# Substitutions in a minibinder against an HNH nuclease domain-containing protein

The target was an HNH nuclease domain-containing protein.

Target sequence: MGLTQEVLKELLRYDDNTGKLYWAERPRKYFNSGLHYKSWNTGFSGKEVFLYKGRLGYLKLKIFKKQYNAHRLIWLFVYGKHASSIGHINRDKTDNRISNLRDVTHAENMKNRGKFKNNTSGHTGVYFHKPSKKWQARIMVNRKNKILGLFEHIEDAAKAREAASKDFGFVV

Starting binder sequence: MLEEIKKQYEKYLENDELEKADKLMKKVLKSYGISSELAEVFLDEVIDLSKTIEFVEEKKKNQ

Predicted structure:
């Protein structure tokens, strides 16, 4: 099924000051032969884990041929429990220091994943307001929509949304 | 060139095409003399192509 905290502690070391992961010396029980055990540990033990960026900008790794989001494994490594959604406080998805990770609602994570393909305006938080025939900019803060204004031009609404995102620490 | 191979490998990873990434890495490791069996052990993880080649070349010098 999924990895447990106990298994992660056998496979990885985590530096909470840098957010980096390193391969631990891996126990023999994870290998089919002594040759593979020695070869793997010579090549990887103590080395920094190679993290690669996925389509959504999150850093990922592979363990036992399965792919994982690094920040979710770090959360489990540190706290020993799962969270429904984990976000980056400073909006840098490559900064996986535990001090930069927080348990967030699913809705907040959806805003932090970037622009949505089905947004008719093509700009996050910008919607056409039919009654006024103008562009409305809004931002979700603490599970409430905050209306930033109505704008005749879509570019102005987008600028207002981006500025508010910086004020509230959201990713644009 | 190695740089072109690295770019393609990283593109496969970004697009979640792990099987293609693994196939490419197997081909590279084989060209550096790594057996198919040992390559499979290394491919349990996603590996840094440049560092892997560096490691393989160091082992050859020390043999």
């Amino acid at each position: 099924m999924g990895l447990t905290q106990e298994v992660l502690k056998e496979l990885l070391r985590y530096d909470d000051n840098t957010g980096k992961l390193y391969w631990a010396e891996r126990p023999r029980k994870y290998f089919n032969s002594g040759l593979h055990y020695k070869s793997w540990n010579t090549g990887f033990s103590g080395k920094e884990v190679f993290l690669y960026k996925g389509r959504l900008g999150y850093l990922k790794l592979k363990i036992f041929k399965k792919q994982y989001n690094a920040h979710r494994l770090i959360w489990l490594f540190v706290y020993g429990k799962h969270a429904s959604s984990i976000g980056h406080i400073n909006r840098d998805k490559t900064d996986n220091r535990i001090s930069n990770l927080r348990d967030v609602t699913h809705a907040e994570n959806m805003k932090n994943r970037g622009k949505f393909k089905n947004n008719t305006s093509g700009h996050t938080g910008v919607y056409f307001h039919k009654p006024s025939k103008k562009w409305q900019a809004r931002i979700m803060v603490n599970r409430k929509n905050k209306i930033l204004g109505l704008f005749e031009h879509i570019e102005d609404a987008a600028k207002a949304r981006e500025a508010a995102s910086k004020d509230f620490g959201f990713v644009v | 060139m190695l740089e072109e191979i690295k770019k393609q490998y990283e593109k496969y990873l970004e697009n979640d095409e792990l099987e293609k990434a693994d196939k490419l890495m197997k081909k590279v490791l084989k060209s550096y003399g790594i057996s198919s069996e040992l390559a499979e052990v290394f491919l349990d993880e996603v590996i840094d192509l440049s560092k892997t080649i560096e490691f393989v070349e160091e082992k050859k010098k020390n043999q």

All structures and binding effects described here were computed, not measured.

## Binder helices facing target G43, Q67 and Y52

Carrying binder substitution F55Q, the modelled complex appeared about as stable as with the starting design, which remained the incumbent. In helix 4, F55 had rested on the target's helical T42 and G43. Glutamine kept the G43 contact and hydrogen-bonded to its backbone, perhaps offsetting the loss of the ring.

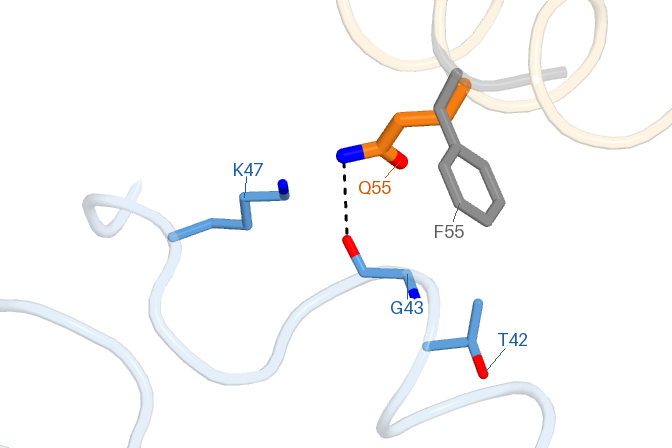
Binder F55Q beside target T42, G43 and K47, with the old side chain gray, the new one orange and target residues blue. Dashes in these pictures mark polar contacts in a single prediction; the text follows the consensus of the predictions, so the two can differ.

According to the structural model, L18R decreased binding. The leucine, in helix 2, had packed against Q67 on a target strand. The arginine design could not be placed reliably, so contacts offered no explanation, though a positive charge may be unwelcome near target K62 and K65.

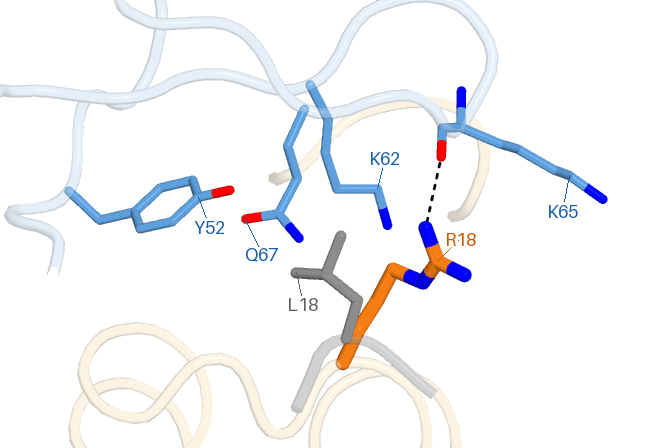
Binder L18R with target Y52, K62, K65 and Q67.

The predicted effect of L13Y was reduced target engagement compared with the incumbent. L13, in helix 1, had lain against the ring of target Y52. The new pose was uncertain, leaving only the inference that a larger, more polar side chain suited this spot less well.

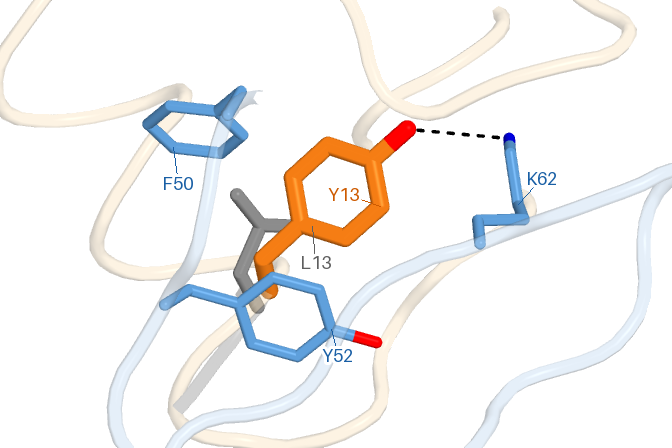
Binder L13Y with target F50, Y52 and K62.

## The binder's central loop and surrounding helices

Relative to the incumbent, L43E with I47G seemed to leave predicted complex formation unaffected. At the end of helix 3, binder position 43 kept its hydrogen bond to target K62, made through the backbone. In the following loop, glycine gave up packing on target F44 and only grazed F50. Backbone bonds from binder D44 to target F64 and K65 disappeared, as did the salt bridge from binder E40 to K65, while binder L18 gained contact with K62. The contacts did not explain why these losses cost so little.

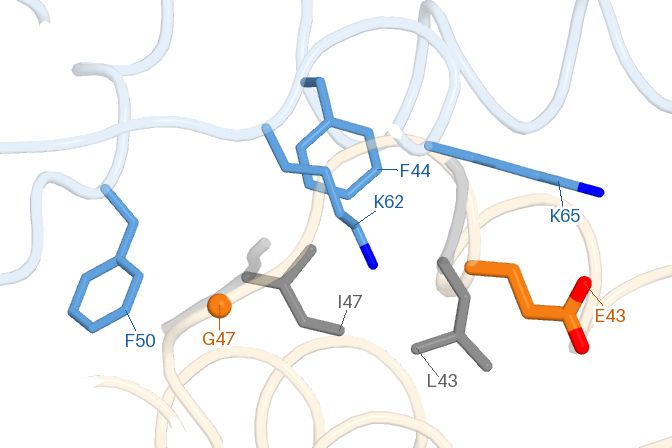
Binder L43E and I47G with target F44, F50, K62 and K65.

With D48R, the computed complex appeared as stable as the incumbent's. Both aspartate and arginine at this loop position leaned on target F50, suggesting that the sign of the charge mattered little there.

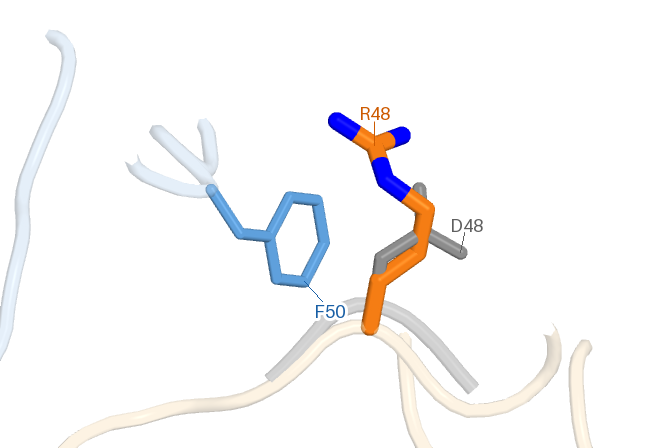
Binder D48R with target F50.

In the structural model, N15D with E45F left binding essentially unchanged. Binder position 15, in helix 1, only brushed target R55 either way. In the loop, phenylalanine kept the glutamate's packing on target W23 and W40 and added R26, I63 and F64, but could not form its salt bridge with R26. Broader packing may have balanced the lost charge pair, although neither substitution was tested alone.

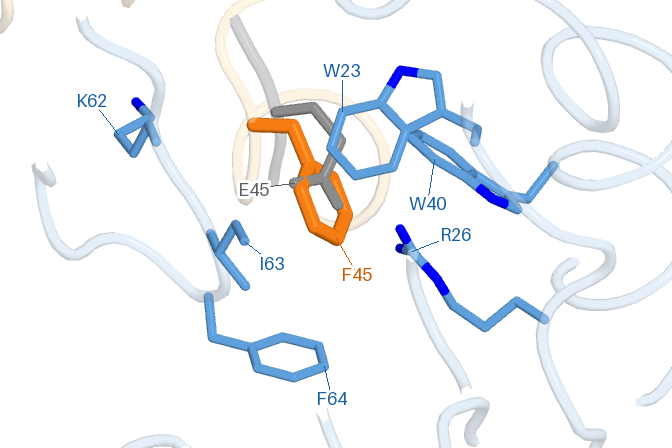
Binder E45F with target W23, R26, W40, K62, I63 and F64.

Predicted target engagement with L13K fell below the incumbent's. Leucine's contact with target Y52 gave way to a design with no dependable pose. Together with L13Y, this suggested a preference for a compact, nonpolar side chain against that ring.

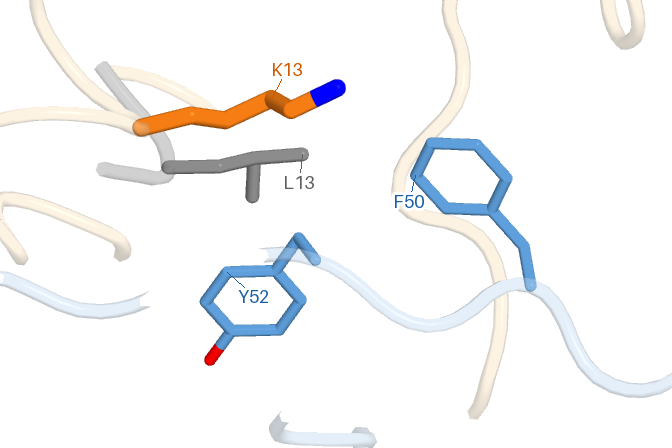
Binder L13K with target F50 and Y52.

Against the incumbent, V46N with I47G seemed to make little difference to modelled complex formation. Binder V46 had packed on target F50, Y52 and K62, whereas asparagine lay against target F44, the contact that binder position 47 lost on becoming glycine. Binder L18 also picked up K62, so neighbours may have covered the vacated surfaces.

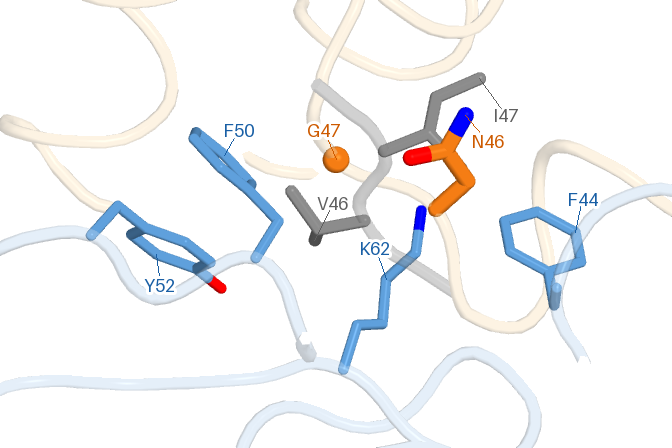
Binder V46N and I47G with target F44, F50, Y52 and K62.

Carrying D44P, the predicted complex looked about as stable as the incumbent's. The loop aspartate had made backbone hydrogen bonds with target F64 and K65 and a salt bridge with K65. Proline, lacking both a charge and a backbone NH, retained only the packing on K65, so those polar contacts appeared dispensable.

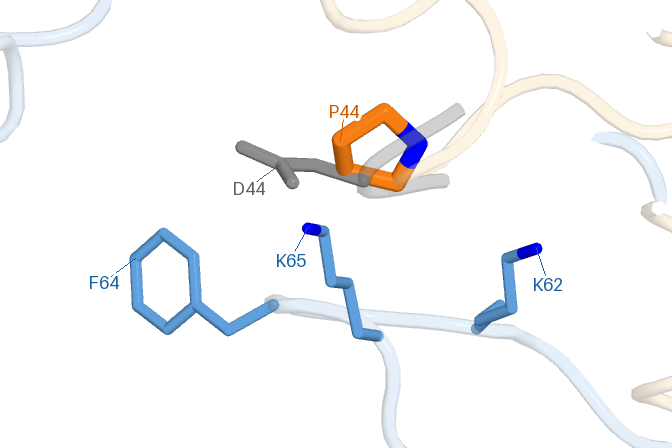
Binder D44P with target K62, F64 and K65.

The model indicated that E40L left binding unaffected. This helix 3 position lost its salt bridge with target K65, and leucine found no lasting partner. Binder D44 loosened its contacts with target F64 and K65 but gained a hydrogen bond to target H36, a possible compensation.

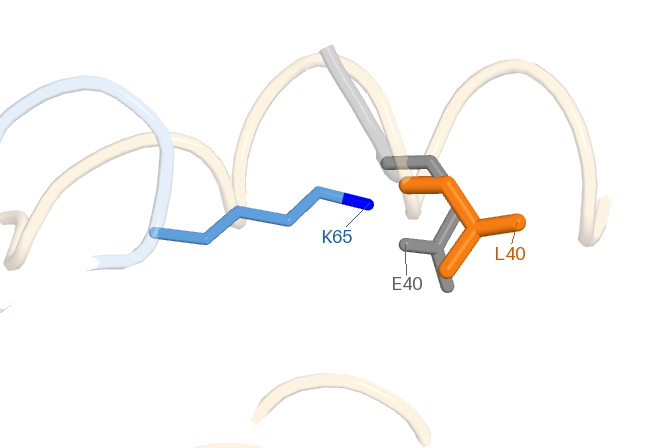
Binder E40L with target K65.

The combined effect of L13Q and E45K was lower predicted engagement than the incumbent's. Binder L13 had packed on target Y52 and binder E45 had paired with target R26, but the new design had no trustworthy placement. Lysine might repel R26, yet the other replacements of L13 suggested that losing the leucine could suffice.

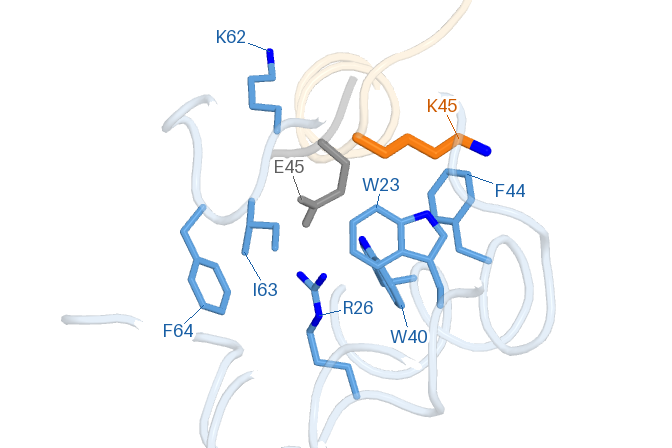
Binder E45K with target W23, R26, W40, F44, K62, I63 and F64.

## Around target K62, K65 and Q67

Relative to the incumbent, still the starting design, D44Y seemed neutral for predicted complex formation. Tyrosine lost the salt bridge to target K65 and the backbone bond to F64, but kept the backbone bond to K65 and packed against target H36, F64 and K65. Aromatic packing may have stood in for the polar contacts.

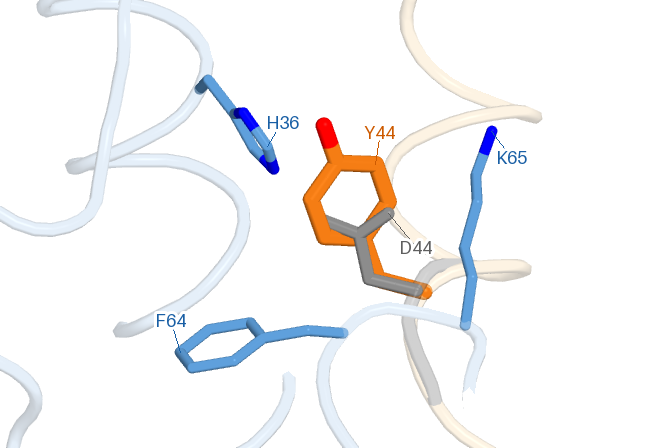
Binder D44Y with target H36, F64 and K65.

With L43T, the modelled complex appeared more stable, and this design became the incumbent. Threonine preserved the backbone bond to target K62 and added a hydrogen bond to target K65. Farther away, binder E14 gained hydrogen bonds to target Y52 and R55 and a salt bridge with R55, while binder D16 lost target K60 and binder V46 lost Y52 and K62. The short hydroxyl side chain may have suited K65, which the earlier glutamate at this position had not engaged, though the distant changes could also have contributed.

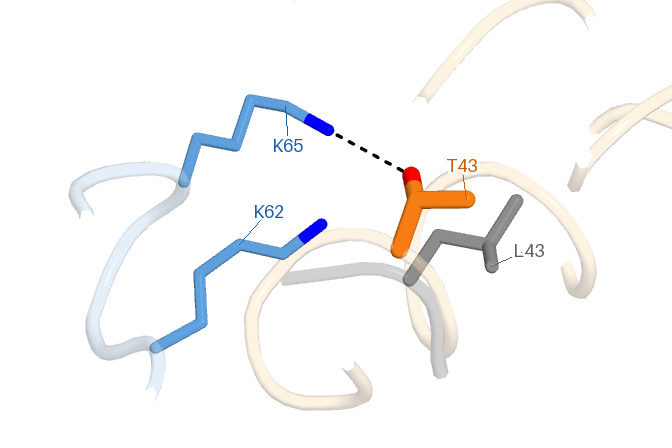
Binder L43T with target K62 and K65.

According to the structural model, adding L18Q and K59Y increased binding, and both were carried forward with L43T. Glutamine replaced leucine's packing on target Q67 with a hydrogen bond, a natural pairing of neutral amides. In helix 4, lysine had scarcely reached target T42, whereas tyrosine lay across T42 and G43, where glycine's lack of a side chain leaves room for a ring. The gain could not be assigned to either substitution alone.

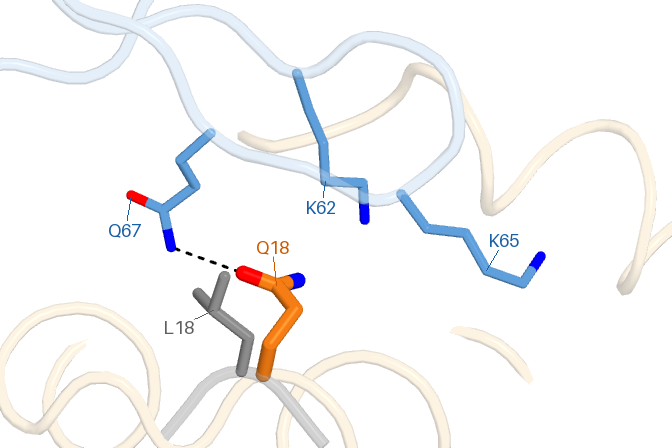
Binder L18Q with target K62, K65 and Q67.

## The target's aromatic surface and nearby K47

The predicted effect of E45P was a large improvement in engagement, making this design the incumbent. Glutamate had packed on target W23, W40 and I63, formed a salt bridge with R26, and hydrogen-bonded to W40 and the F64 backbone. Proline instead sat against target W23 and F44, and the pose shifted. Binder D44 took over the R26 salt bridge, binder D16 regained target K60, and binder Q18 packed on target K62, while binder E10 and E14 left target Y52. Since phenylalanine had brought no gain here in an earlier paired design, proline's compact shape or its restraint of the loop probably mattered more than hydrophobicity alone.

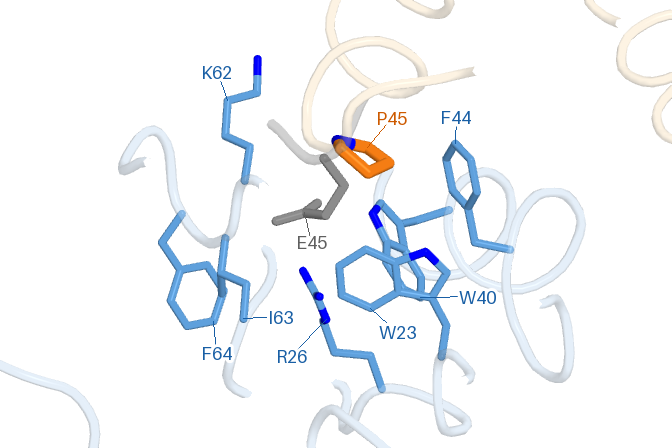
Binder E45P with target W23, R26, W40, F44, K62, I63 and F64.

Relative to this incumbent, I47T was predicted to strongly disfavor complex formation. Threonine still touched target F44, but binder F42 and F55 both lost that ring, and binder E58 lost its salt bridge to target K47. New hydrogen bonds from binder D16 and Q18 to target R55 and Y52, respectively, apparently did not compensate. Isoleucine may have held together a nonpolar cluster around F44. Glycine had been tolerated here in paired designs before the pose shifted, so any such role seemed to depend on the surrounding sequence.

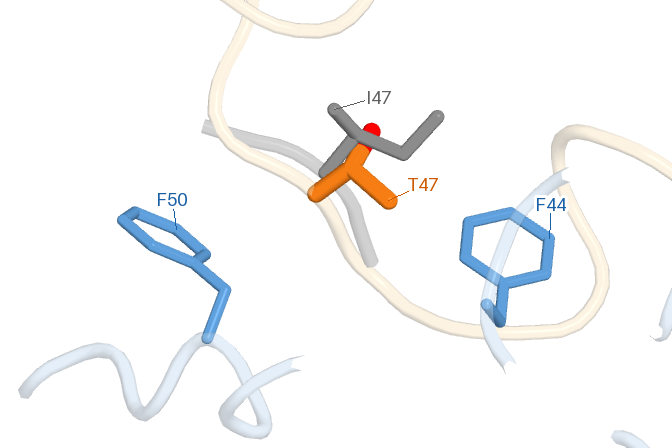
Binder I47T with target F44 and F50.

Carrying D44E, the computed complex appeared as stable as the incumbent's, and the aspartate stayed. It had paired with target R26 and both packed on and hydrogen-bonded to target W40, whereas the longer glutamate only skimmed W40 and K62. The contacts did not account for this tolerance.

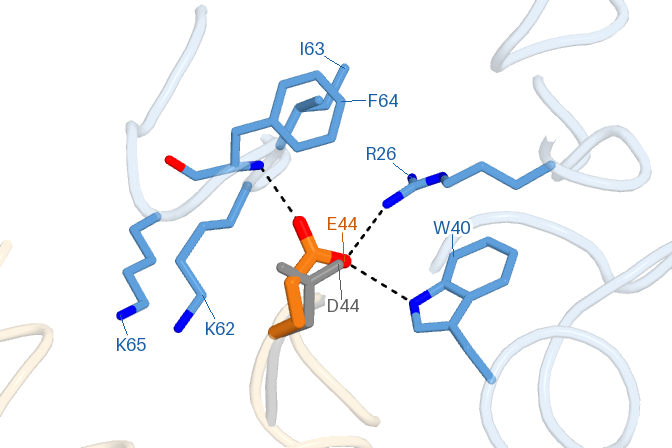
Binder D44E with target R26, W40, K62, I63, F64 and K65.

In the model, N15D with E58Q left binding about the same, and neither was kept. Binder position 15 lost the hydrogen bond it had by then formed with target R55. In helix 4, position 58 exchanged a salt bridge with target K47 for a hydrogen bond, which may have been an adequate replacement.

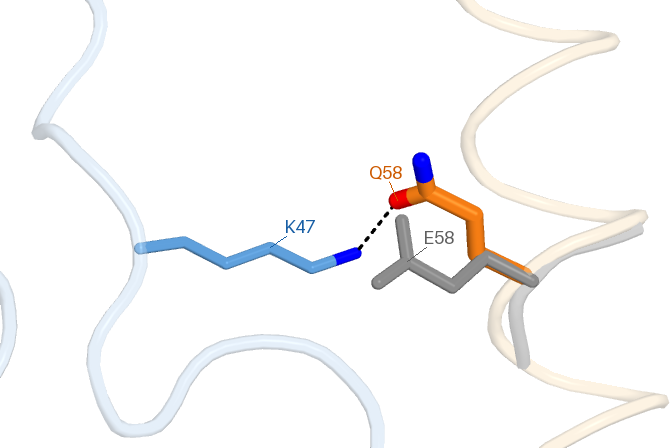
Binder E58Q with target K47.

## The whole interface

The best design carried L18Q, L43T, E45P and K59Y. It was predicted to bind far better than the start, and its interface was modelled with confidence.

Final binder sequence: MLEEIKKQYEKYLENDEQEKADKLMKKVLKSYGISSELAEVFTDPVIDLSKTIEFVEEYKKNQ

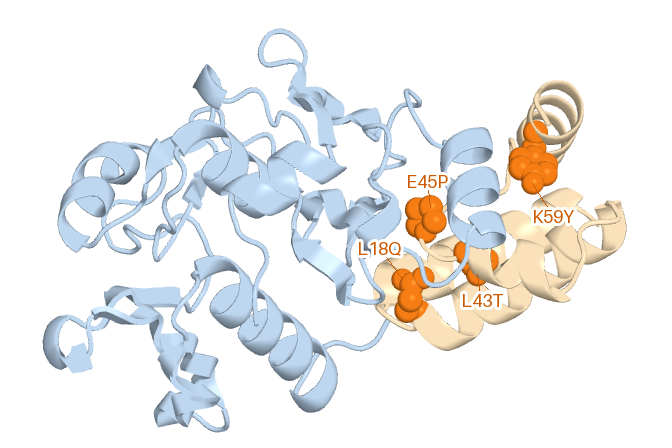
The final complex, with the target pale blue, the binder pale orange and side chains that differ from the start as orange spheres.

The predictions favored nonpolar cover for the target's aromatic residues: binder L13 on Y52, V41 on H36 and W40, P45 on W23 and F44, and F42, I47 and F55 around F44. Proline at binder position 45 gave the largest gain, and threonine was preferred to leucine at 43. A neutral amide at 18 and an aromatic ring at 59 were favored as a pair, ending against target K62 and against target S39 and T42, respectively.

Acidic binder residues D16, D22, D44 and E58 met target K60, K62, R26 and K47, in that order, although binder positions 15, 40, 44, 48 and 58 tolerated the changes tried. The predictions argued against polar or charged replacements at binder position 13, arginine at 18 and, in the final pose, threonine in place of the nonpolar isoleucine at 47.